The binder covers a largely helical surface of GrpE from Listeria welshimeri serovar 6b, where a strip of hydrophobic side chains is bordered by polar and charged ones. It is a 68-residue minibinder that lays two helices against this strip. All structures and outcomes here are computed rather than measured, so every effect on binding is a prediction.

Target: MSEKKNKKERLADEIEQEELNILDESEETVEEEATADALTEEQAKILELENKLDEVENRYLRMQADFENVKKRHIADRDASQKYRSQSLAEDLLPALDSFEKALATTSDQEEVKQILKGMEMVYNQILVAFEKEGIEVIPAVGEQFDPNFHQAVMQDSDENAASNEITAELQKGYKLKDRVIRPSMVKVNQ

Starting binder: MSLVEQFKIIIAQLKGLVARAEKELKNAPDNEENRTFREMLIGLLKAFRFGIKIFSERVEKEERAANS

Predicted complex (target, then binder):
């Protein structure tokens, strides 16, 4: 059997004894008030220090939140830069792709010309395959509904067999990199 | 415009693109972050160099025929 007073019970006894001493204060008011004033000054100092500690803690928490916001923005900026890094290169490639498409539209009965055109087609297709690996895709145009986010209407058509606002011809291919349009398709749109 | 003139334009464009892709490849270190980008650049370089070869051979042939 142990007579253990726990720490809380001992503290409660100490506090209660302090309260009894305060009740005796009413009999010796002057000296008890001077003693109570000294305790009040220490309690005011403790409260002042606790308030300063709270201010420092709140400032620390605000700084910590600010740092986390800066870190989140930095990661997002880096991820966006990586995602679209091929855009400038793709834009430089587009004039060459346009030249290939123009040349590939040529027809000839000469076997030597046919062999060269076949080699051009192989180069063209290899470029498109490389594009697909990086997420660069041709924008669908002919037969689609005109969408100003993806297409630029440069001519109107009057085709009875096509729907209103339908793309009837593609004058220049458009390209997108993932969800970003690099260049809109230049198209004819039925009225 | 003649087919030879079209080939000369394409050759000039491809030569500029080779220089650009080589620069991009030099600036993209060989690591996992850059793997797919580097693979694209290497594929493009192969295509550009092949195109330059076949188009230049045709232009050369036409110029020899004109001089003989």
């Amino acid at each position: 059997m142990s007579e253990k007073k726990n720490k809380k019970e001992r503290l409660a006894d100490e506090i209660e004894q302090e309260e009894l001493n305060i009740l005796d204060e009413s009999e010796e008011t002057v000296e008890e008030e001077a003693t109570a004033d000294a305790l009040t000054e220490e309690q005011a100092k403790i409260l002042e220090l606790e308030n300063k500690l709270d201010e420092v803690e709140n400032r620390y928490l605000r700084m910590q939140a600010d740092f986390e916001n800066v870190k989140k923005r930095h990661i997002a900026d880096r991820d966006a830069s990586q995602k679209y890094r091929s855009q400038s290169l793709a834009e430089d490639l587009l004039p060459a792709l346009d030249s290939f498409e123009k040349a590939l539209a040529t027809t000839s009965d000469q076997e030597e010309v046919k062999q060269i055109l076949k080699g051009m087609e192989m180069v063209y297709n290899q470029i498109l395959v490389a594009f697909e690996k990086e997420g660069i895709e041709v924008i669908p145009a002919v037969g689609e509904q005109f969408d100003p986010n993806f297409h630029q209407a440069v001519m109107q058509d009057s085709d009875e067999n096509a729907a209103s606002n339908e793309i009837t011809a593609e004058l220049q291919k458009g390209y997108k990199l993932k969800d970003r349009v690099i260049r809109p398709s230049m198209v004819k749109v039925n009225q | 415009m003649s087919l030879v003139e079209q080939f000369k334009i394409i050759i000039a464009q491809l030569k500029g693109l080779v220089a650009r892709a080589e620069k991009e490849l030099k600036n993209a270190p060989d690591n996992e972050e850059n793997r797919t980008f580097r693979e694209m650049l290497i594929g493009l370089l192969k295509a550009f160099r092949f195109g330059i070869k076949i188009f230049s051979e045709r232009v050369e042939k036409e110029e020899r025929a004109a001089n003989s």

The first variant, Q13H in binder helix 1, ranks about level with the start. The glutamine rests against target A96 and hydrogen-bonds to S99. Histidine can also form hydrogen bonds, but it cannot be placed reliably in the model. The start remains the running best.

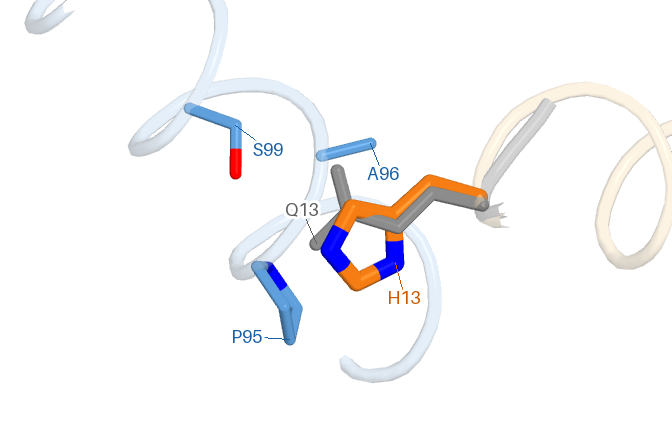
Q13H, with the old side chain in gray, the new one in orange, and target P95, A96 and S99 in blue. Here and below, any dashes link polar atoms that lie close in one sampled model; the text follows the consensus of the predictions, so the two can differ.

F37Y, in helix 2, ranks lower and is dropped. The phenylalanine lies against target R85, S86 and E134. Tyrosine adds only a hydroxyl, and the modelled pose is too uncertain to explain the loss.

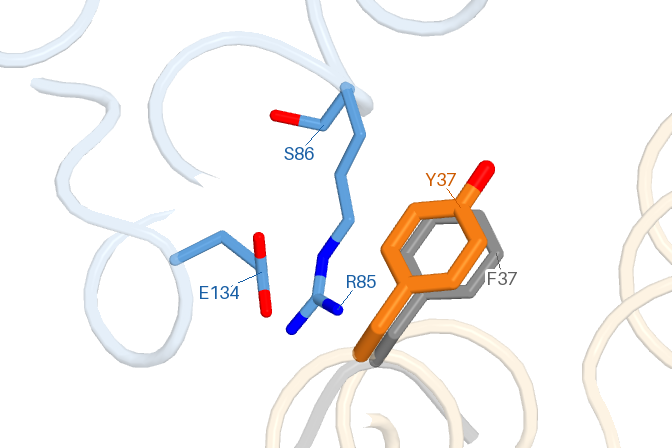
F37Y beside target R85, S86 and E134.

R58Y, late in helix 2, is far superior by the score and becomes the running best. The arginine touches target I116 and forms a salt bridge with E112; the tyrosine keeps only the I116 contact. Binder I10 and F55 now reach target M120 and V123, respectively. Better hydrophobic packing may outweigh both the lost bridge and a new approach between two negative charges, binder E62 and target E112.

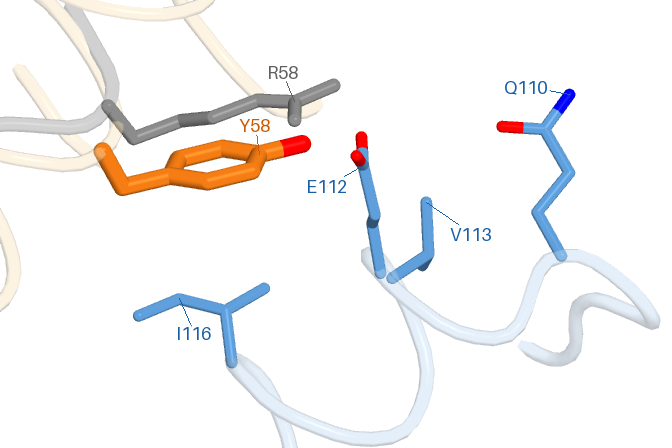
R58Y with target Q110, E112, V113 and I116.

E33S, early in helix 2, leaves the rank essentially unchanged and is not kept. The glutamate contacts target Q82 and makes a backbone hydrogen bond to R85, while serine makes one to Q82 instead. The long acidic side chain appears dispensable.

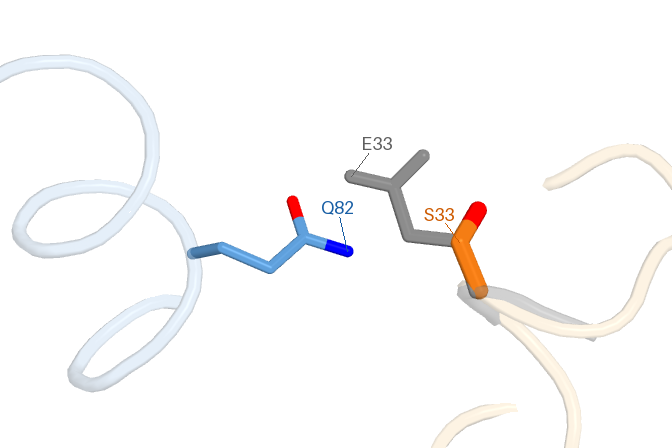
E33S next to target Q82.

With R20Y, in helix 1, the design ranks far lower, so arginine stays. It hydrogen-bonds to target S88, leans on L89 and forms a salt bridge with D92. Tyrosine cannot supply that charge, a plausible cause of the drop, although the variant has no dependable pose.

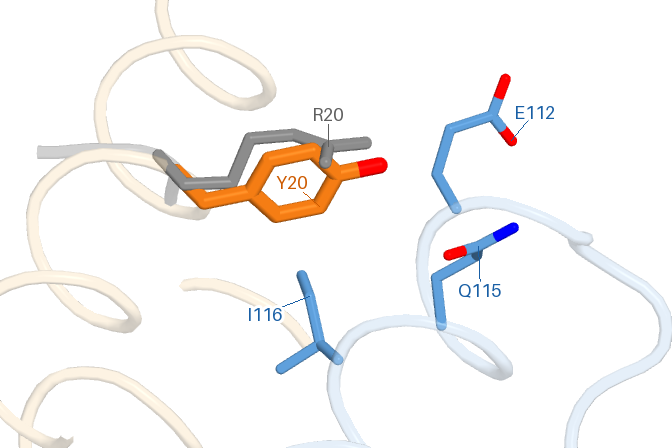
R20Y, with the old binder laid onto the new pose and target E112, Q115 and I116 drawn.

Q13F is far inferior by the score and is discarded. The ring meets target P95 and A96 but gives up the hydrogen bond to S99, and binder T36 and F37 lose their contacts with target E134. Since histidine is tolerated here, the position probably prefers a side chain able to hydrogen-bond.

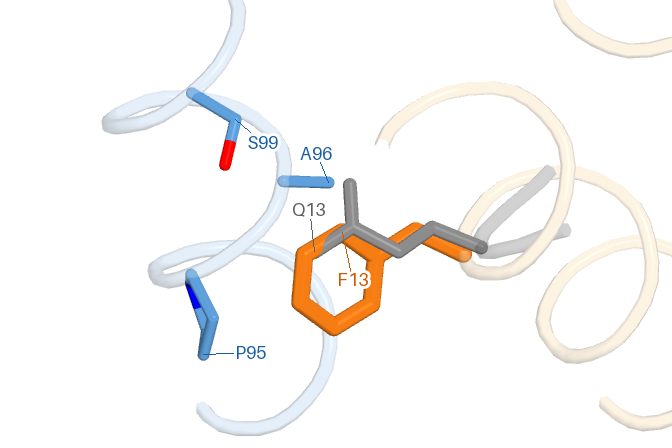
Q13F near target P95, A96 and S99.

T36W, in helix 2, roughly ties with the running best, which stands. The threonine hydrogen-bonds to target E134, whereas tryptophan only grazes K133 and E134. Binder F37 also loses its backbone bond to E134, perhaps offset by a new contact between binder K61 and target E112.

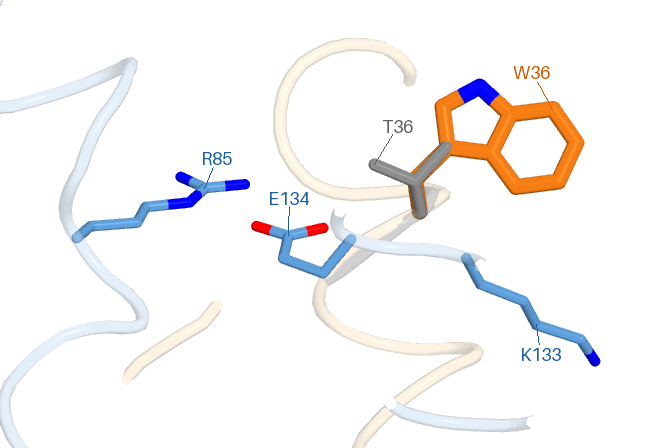
T36W with target R85, K133 and E134.

F48M likewise makes little difference to the rank and is not adopted. From the middle of helix 2, the phenylalanine presses on target L93 and I127, which methionine hardly reaches. Gains elsewhere, including binder M40 against target S86 and binder A47 against target Q126, may compensate.

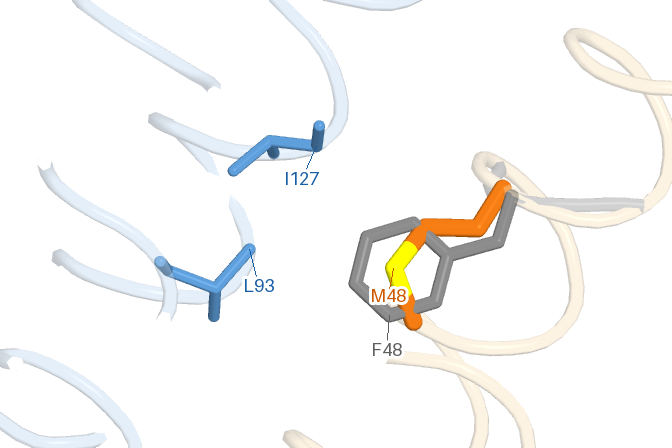
F48M beside target L93 and I127.

A variant combining R20Q, F37Y and Y58F ranks far lower, and none of its changes is carried forward. It removes the charge that pairs with target D92, adds a hydroxyl to the ring by target R85, and takes one from the ring on target I116. With three changes and no trustworthy pose, the loss cannot be assigned to any one.

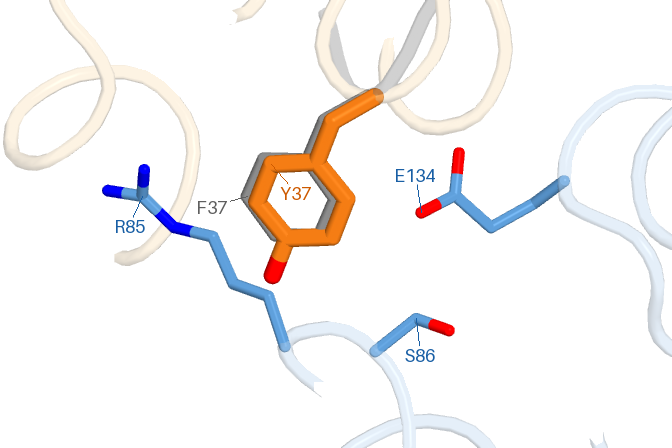
F37Y within the combined variant, with target R85, S86 and E134.

F37Y alone, now made in the design carrying Y58, ranks far higher and becomes the running best. Tyrosine preserves the contacts with target R85, S86 and E134, including the backbone hydrogen bond to E134, and binder T36 gains a hydrogen bond to target R85. A hydroxyl may suit this polar border, yet the same change lowers the rank of the starting design. Its value thus appears to depend on position 58, in a way the contacts do not explain.

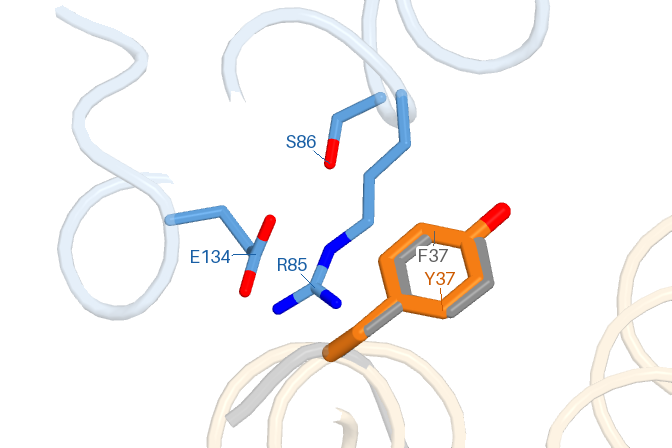
F37Y as a single change, with target R85, S86 and E134.

R20K is about even by the score, and arginine is retained. Lysine reproduces the hydrogen bond to target S88, the contact with L89 and the salt bridge with D92, which suggests that either long, positive side chain can serve.

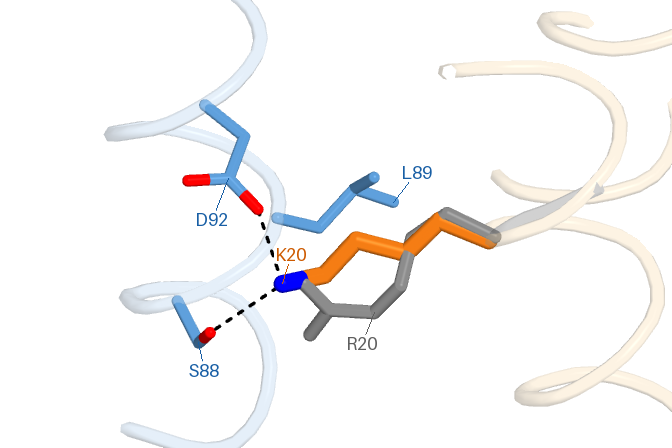
R20K with target S88, L89 and D92.

Together, E24D, K46E and I54L are superior by the score, and all three enter the running best. In helix 1, D24 brushes target L89, where glutamate has no lasting contact. In helix 2, position 46 has no stable partner on the target before or after, while L54 keeps isoleucine's contact with target G119 and adds I116. That extra hydrophobic packing is a reasonable explanation, but no variant isolates it.

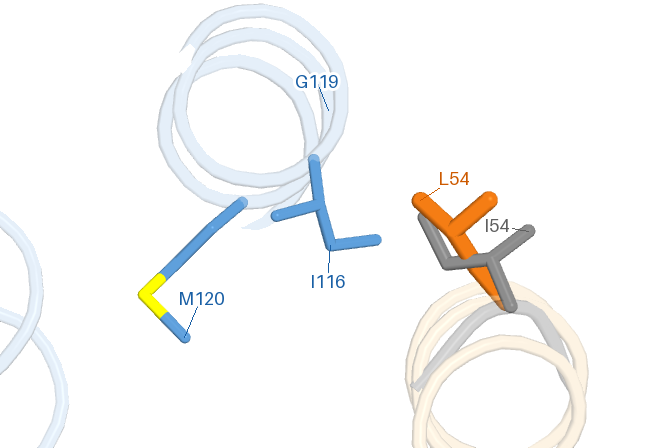
I54L near target I116, G119 and M120.

R20L ranks far lower and is set aside. Leucine touches target D92 but can form neither the salt bridge with it nor the hydrogen bond to S88. Every variant lacking a positive charge here falls sharply while lysine holds level, so the charge is probably what matters.

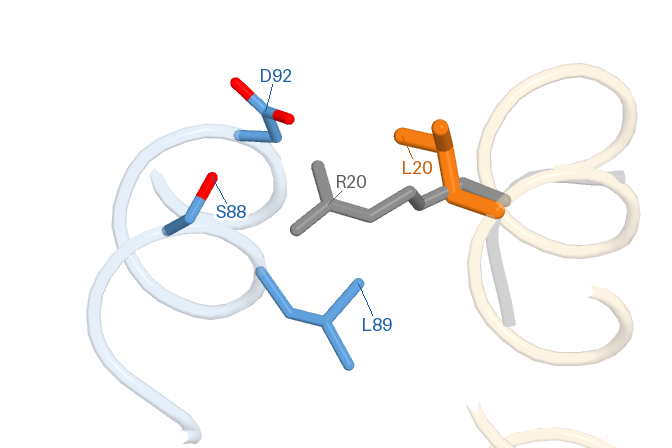
R20L beside target S88, L89 and D92.

The combination of Y37F, A47V and L54K, all in helix 2, is far inferior by the score and is rejected. F37 holds on to target R85 but loses S86 and E134. V47 adds target V123 to alanine's contact with Q126. K54 leaves target G119 and only skims I116. Both the missing hydroxyl and a charge beside the hydrophobic strip could contribute, but their effects cannot be separated.

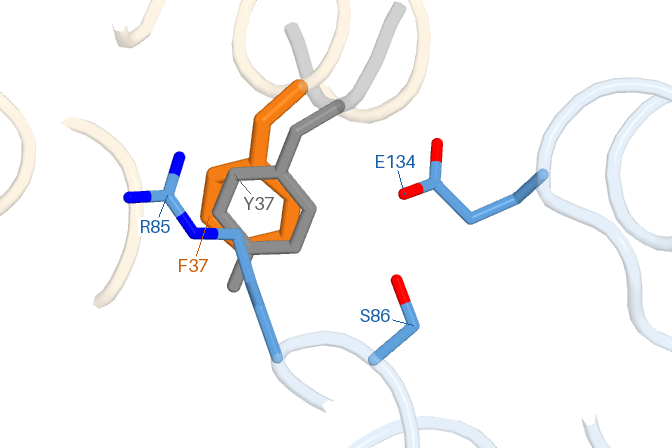
Y37F with target R85, S86 and E134.

The best design overall carries E24D, F37Y, K46E, I54L and R58Y. It ranks far higher than the start, and its interface is predicted with confidence.

Final binder: MSLVEQFKIIIAQLKGLVARAEKDLKNAPDNEENRTYREMLIGLLEAFRFGIKLFSEYVEKEERAANS

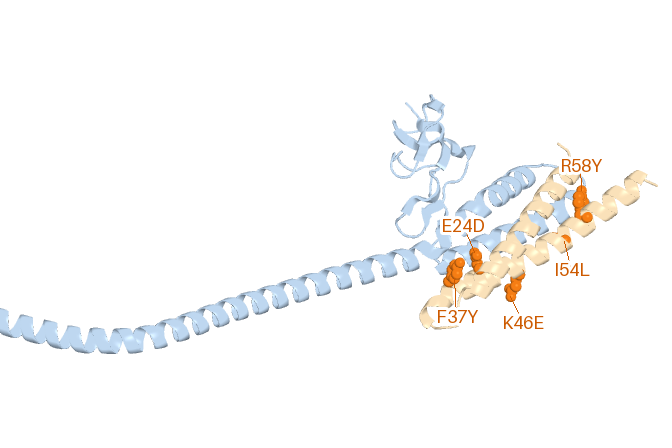
The whole final complex, with the target in pale blue, the binder in pale orange and side chains that differ from the start as orange spheres.

Against this target, the predictions favor a hydrophobic center with polar edges. Binder F7, I10, L14, L17, M40, L44, F48 and F55 cover the strip that includes target L93, F100, M120 and I127. At one end, target I116 is better served by tyrosine than arginine at binder position 58, with leucine at 54 supported only as part of a combination. At the other end, tyrosine is favored at binder position 37 once Y58 is present.

Along the edge, the predictions favor arginine or lysine at binder position 20, facing target D92, and a polar residue such as glutamine at 13, facing target S99. Binder positions 33, 36 and 48 each tolerate the one substitution tried. The changes to avoid are an uncharged residue at 20, a nonpolar ring at 13 and, less certainly, a charge at 54.